Recognition of a BrnT family toxin by a minibinder

The target is a BrnT family toxin, the ribonuclease component of a bacterial toxin-antitoxin pair.

Target sequence: MELEWDETKRQWTLENRQLDFADVAFIDRASLVSEQDTRQDYGEVRFSSFAYLRGRLINFCWTPRAGGMRIFSMRKANDRERKKYQTR

Starting minibinder, 92 residues: QFKLNENGTYKYKDSIVTYLYDKEEGQISIASKDPKAIQKLFEELGIKLEPTPDISEEEVEKLLGEEIYEDEAVAATTKDGEKVDVIIQRLQ

The site is rich in basic side chains. A target helix presents Lys9, Trp12, Asn16 and Arg17, the strands contribute Arg46, Arg70, Phe72, Arg75 and Lys76, and another helix adds Arg80. All structures and effects on binding described here are computed predictions, not measurements. Each variant changes the best binder so far, called the incumbent, and is compared with it.

For the Glu25Tyr + Thr52Ser variant, the predicted affinity improves. Loop residue 25 gives up a salt bridge to target Arg46, but the tyrosine lies against Arg46 and Phe72 and hydrogen-bonds to Arg70, with a backbone bond to Arg46 as well. A ring with a polar tip plausibly suits this mixed surface. Ser52, in another loop, loses contact with target Arg39. The two effects cannot be separated, and both changes are kept.

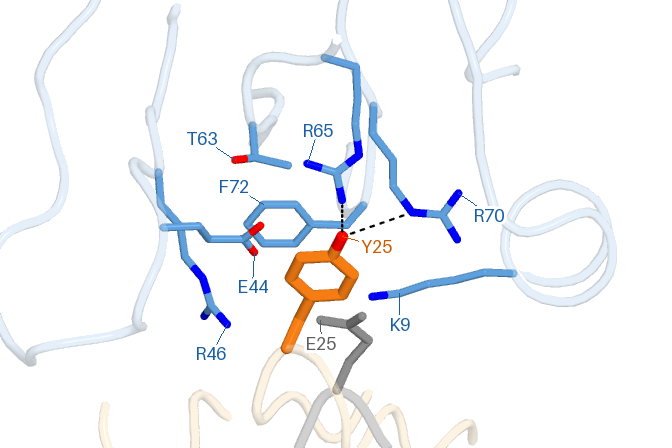
Glu25Tyr beside target Arg46, Arg70 and Phe72, with the old side chain gray, the new one orange and target residues blue. Dashes in these pictures mark polar contacts in a single prediction; the text counts only contacts that most of the models share.

For binding to the target, Asp22Gln + Glu70Lys is predicted to be very harmful. Strand residue 22 loses its salt bridge to target Lys9. In a loop, Lys70 pairs with target Asp79, relieving a repulsion but forfeiting the bridge to Arg82. Removing acids from a basic site is the likely cost, and the incumbent stays.

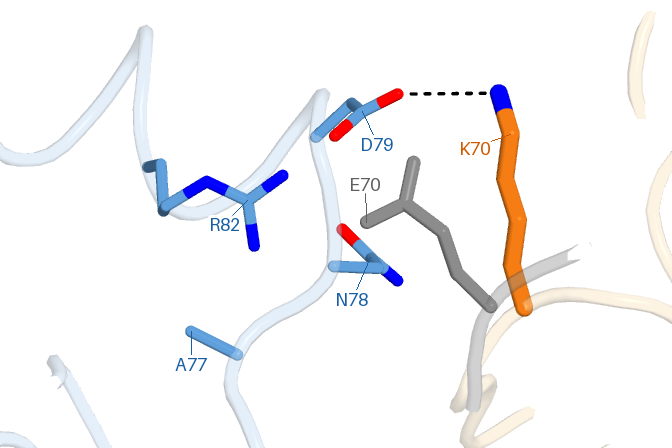
Glu70Lys near target Asn78, Asp79 and Arg82.

For Ala73Ser + Ala75Ile, the model expects binding to fall sharply. On this binder strand, Ala73 rests against target Arg75, which the serine only grazes, while the isoleucine reaches target Trp12. The binder shifts, perhaps to fit the added bulk, and loses packing on target Gln40 and Arg80. Neither change is kept.

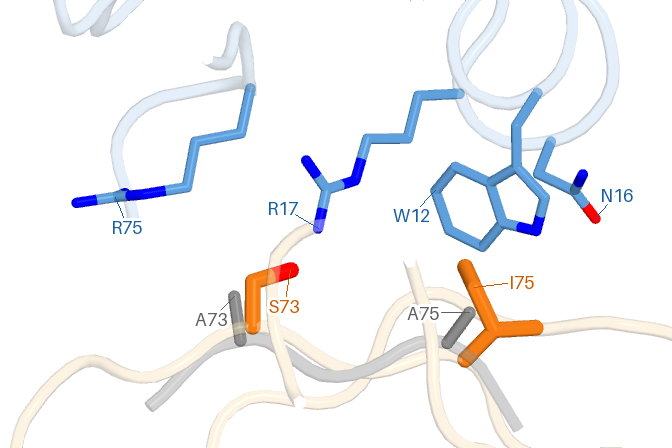
Ala73Ser + Ala75Ile near target Trp12, Arg17 and Arg75, with the old binder laid onto the new pose.

The Thr18Asn variant is predicted to bind more strongly than the incumbent, and replaces it. This strand position trades packing on target Trp12 for a hydrogen bond to Asn16. Threonine makes such a bond in the starting design, so the advantage may lie in the amide's reach or geometry.

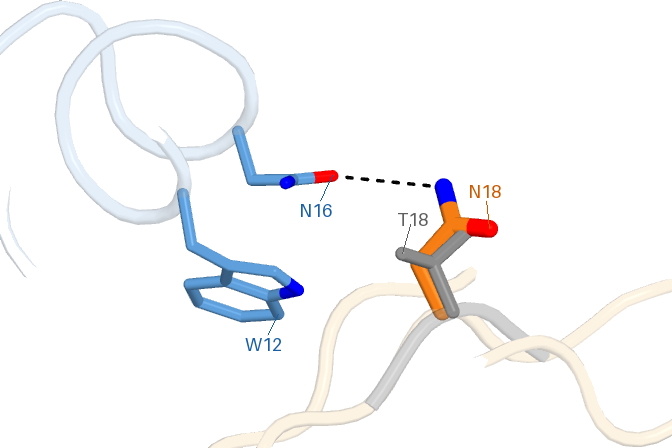
Thr18Asn beside target Trp12 and Asn16.

For the Leu20Phe + Gln27Glu variant, the computed affinity improves. Phe20 retains the leucine's packing on target Lys9 and Trp12 and extends it to Thr8. On the next binder strand, Glu27 turns a hydrogen bond with target Lys9 into a salt bridge, and exchanges packing on Phe72 for a bond to Ser73. Broader coverage and charge pairing may both help, and both changes are carried forward.

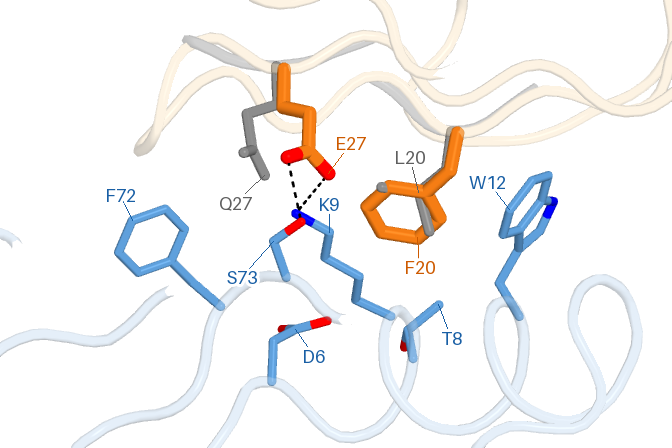
Leu20Phe + Gln27Glu among target Thr8, Lys9, Trp12, Phe72 and Ser73.

For binding, Asn7Gln + Asp54Tyr is predicted to be inconsequential. Strand residue 7 goes from brushing target Trp12 to resting on it. Loop residue 54 abandons a salt bridge to target Lys84 and a backbone bond to Arg80 for contacts with Gln36, Thr38 and Arg39. Gains and losses seem to cancel, and the incumbent stands.

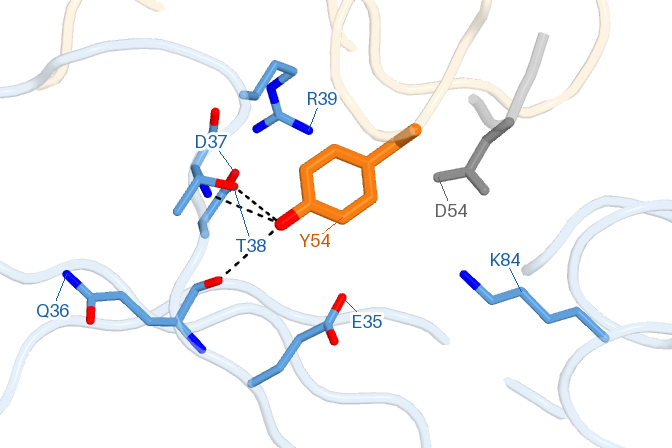
Asp54Tyr near target Gln36, Thr38, Arg39 and Lys84.

For Asn18Ala + Asp85Pro, binding is expected to fall steeply, and the pair is dropped. Alanine lacks the amide that bonds to target Asn16. Proline removes the acid that pairs with target Arg39, and generally fits poorly in a strand. The variant cannot be placed reliably on the target, so these explanations are tentative.

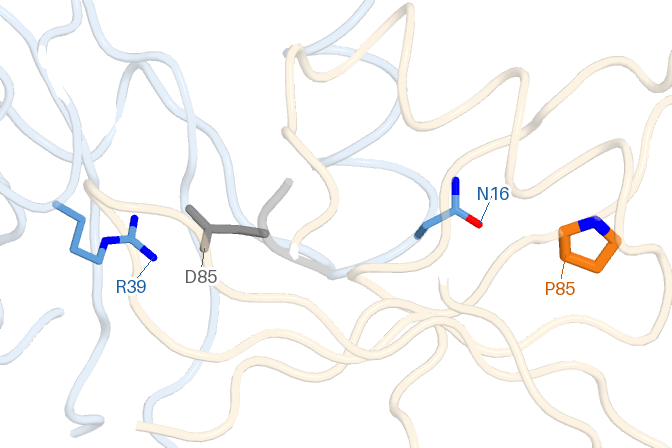
Asp85Pro with target Asn16 and Arg39, the variant laid onto the earlier design's pose.

The Tyr25Trp + Ile55Asp variant is modelled as binding far more weakly than the incumbent, which remains. Trp25 spreads onto target Glu44 and Thr63 but lacks the hydrogen bond to Arg70. Loop residue 55 nearly lets go of target Arg80, and binder Asp54 loses its backbone bond there. Either change could be responsible.

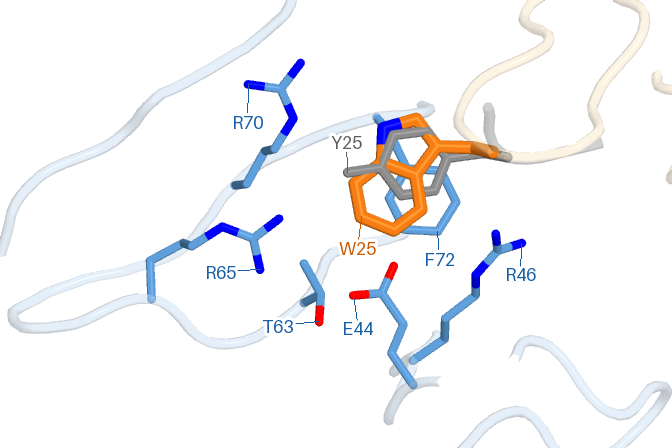
Tyr25Trp among target Glu44, Arg46, Thr63, Arg70 and Phe72.

For the Asn7Phe + Lys83Arg variant, the predicted affinity holds steady. Phe7 settles on target Thr8 and Trp12, but binder Ala31 loses its contact with that tryptophan, possibly offsetting the gain. Strand residue 83 leans on target Gln40 as before. The pair is not adopted.

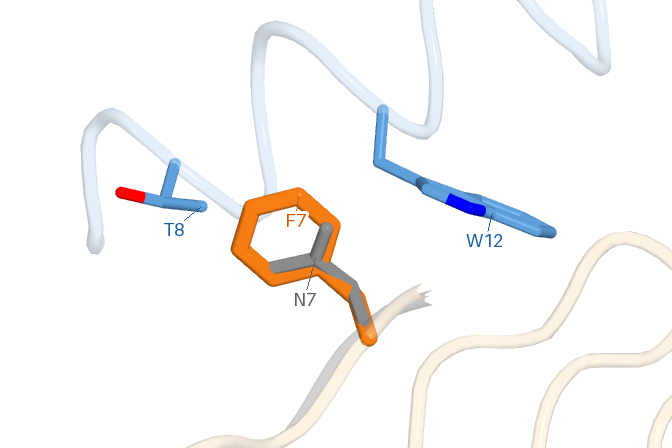
Asn7Phe beside target Thr8 and Trp12.

Asn18Tyr + Asp22Asn is computed to be very harmful to binding and is discarded. It puts a bulky ring in place of the amide bonded to target Asn16 and removes the charge paired with Lys9. No dependable pose emerges, but both variants that neutralize binder Asp22 fare badly, suggesting that its charge matters.

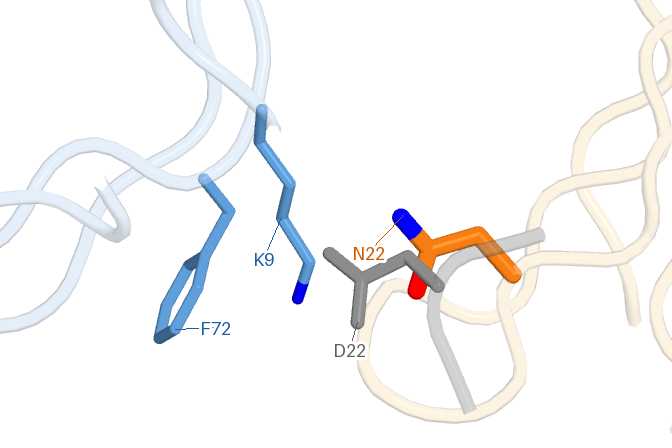
Asp22Asn near target Lys9 and Phe72.

For Asn18Thr + Tyr25Glu, which restores two starting residues, the model expects a large fall in binding. Thr18 still bonds to target Asn16. Glu25 forms salt bridges with target Arg46 and Arg70 but sits near the like charge of Glu44. That repulsion and the missing ring may outweigh the bridges, though position 18 could share the cost. The incumbent stays.

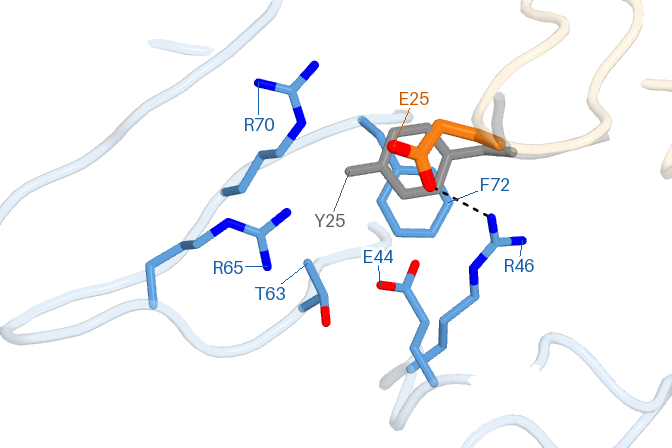
Tyr25Glu among target Glu44, Arg46, Arg70 and Phe72.

The Tyr25Gly + Asp71Asn variant is predicted to bind much more weakly than the incumbent. Of the tyrosine's contacts, glycine keeps only the backbone bond to target Arg46. Loop residue 71 gains a backbone bond to target Asn78 but loses its salt bridge to Lys76. Both losses plausibly matter, and neither change is retained.

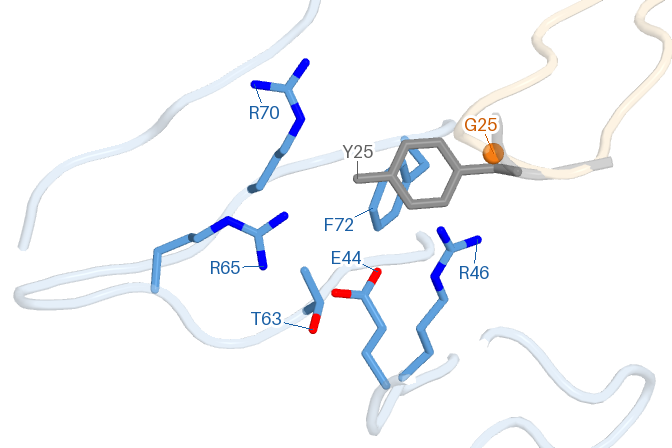
Tyr25Gly beside target Arg46, Arg70 and Phe72.

For the Tyr25Asp variant, the computed affinity declines sharply. Like glutamate, aspartate bridges to target Arg46 and Arg70 while approaching Glu44. Because this change comes alone, the penalty can be assigned to position 25, where a neutral ring apparently serves better than an acid despite the nearby arginines. Tyrosine stays.

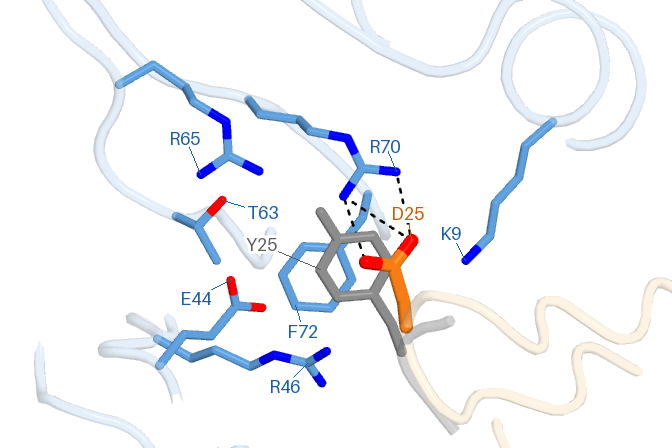
Tyr25Asp among target Glu44, Arg46, Arg70 and Phe72.

For binding to the target, Phe20Trp is predicted to be strongly harmful and is rejected. Tryptophan touches the same target residues, Thr8, Lys9 and Trp12, but binder Tyr19 loses its backbone hydrogen bond to target Trp12. The larger ring may hold the strand out of position.

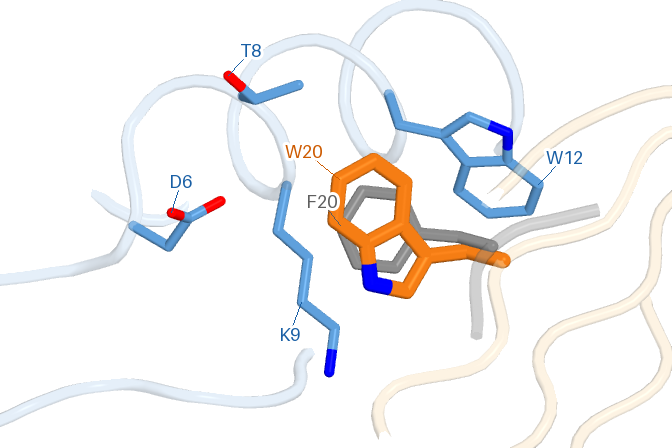
Phe20Trp against target Thr8, Lys9 and Trp12.

For Tyr25Ile + Lys83Leu, binding is expected to fall greatly. Ile25 still meets target Arg46 and Phe72 but makes none of the tyrosine's hydrogen bonds, and Leu83 leaves target Gln40. The binder moves, and its Glu27 disengages from target Lys9 and Ser73. Hydrophobicity alone seems insufficient, and the incumbent is unchanged.

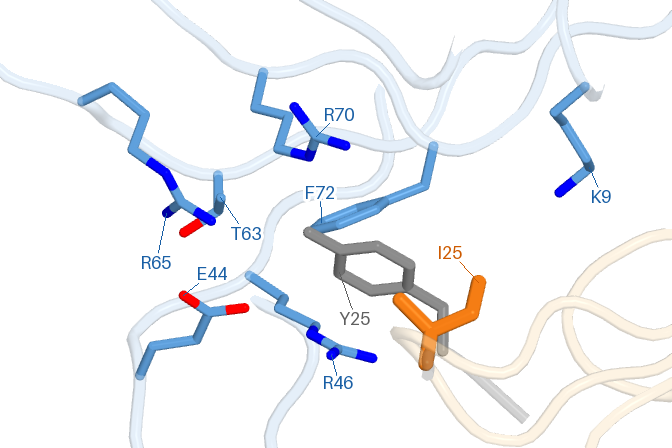
Tyr25Ile beside target Arg46, Arg70 and Phe72.

The Glu59Lys + Gln89Glu variant is predicted to bind about as strongly as the incumbent and is not kept. Strand residue 89 trades a bond to the backbone of target Asn16 for salt bridges with Arg17 and Lys76. Lys59, on a binder helix, brings positive charge close to target Arg80, which may cancel any benefit.

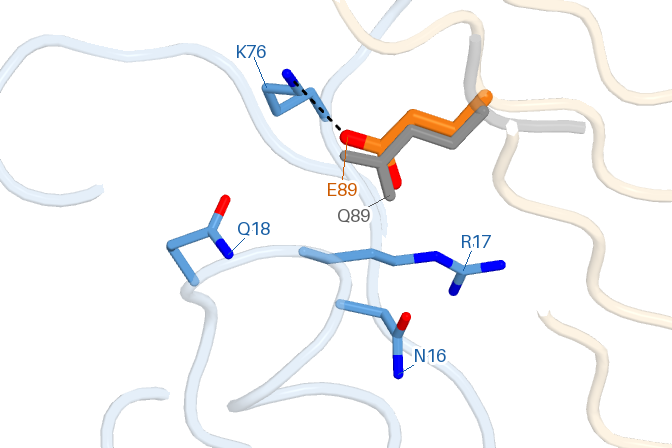
Gln89Glu near target Asn16, Arg17 and Lys76.

The best design overall carries Thr18Asn + Leu20Phe + Glu25Tyr + Gln27Glu + Thr52Ser. It is predicted to bind far better than the starting design, and its interface is modelled with confidence.

Final sequence: QFKLNENGTYKYKDSIVNYFYDKEYGEISIASKDPKAIQKLFEELGIKLEPSPDISEEEVEKLLGEEIYEDEAVAATTKDGEKVDVIIQRLQ

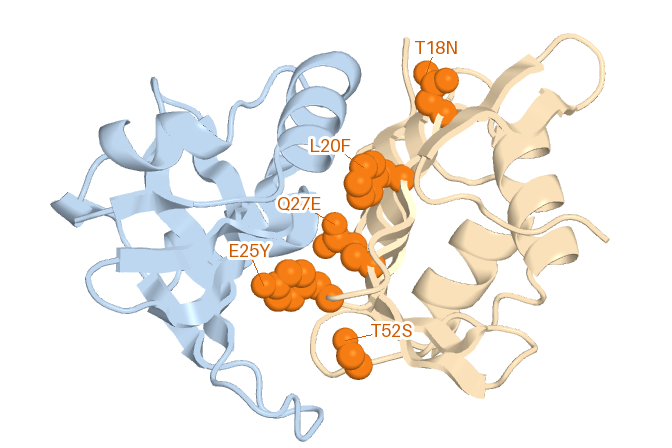
The final complex, with the target pale blue, the binder pale orange and side chains that differ from the start as orange spheres.

Against this target, the predictions favor a binder with two well-fitted aromatic rings. Phe20 covers target Thr8, Lys9 and Trp12, while Tyr25 lies on target Arg46 and Phe72 and bonds to Arg70. They also favor asparagine at binder position 18, facing target Asn16. Each of these preferences has support from a single change. Paired changes suggest, less directly, keeping acids at binder positions 22 and 27 for target Lys9, at 70 for Arg82 and at 71 for Lys76, along with isoleucine at 55 and alanines at 73 and 75.

The predictions disfavor tryptophan at 20 and an acid at 25, and probably proline at 85. Extra packing at 7 and extra salt bridges at 89 bring no net gain in the pairs tested. Although the site is basic, an added acid is not expected to help everywhere, least of all where it displaces a ring and sits beside one of the target's own acids.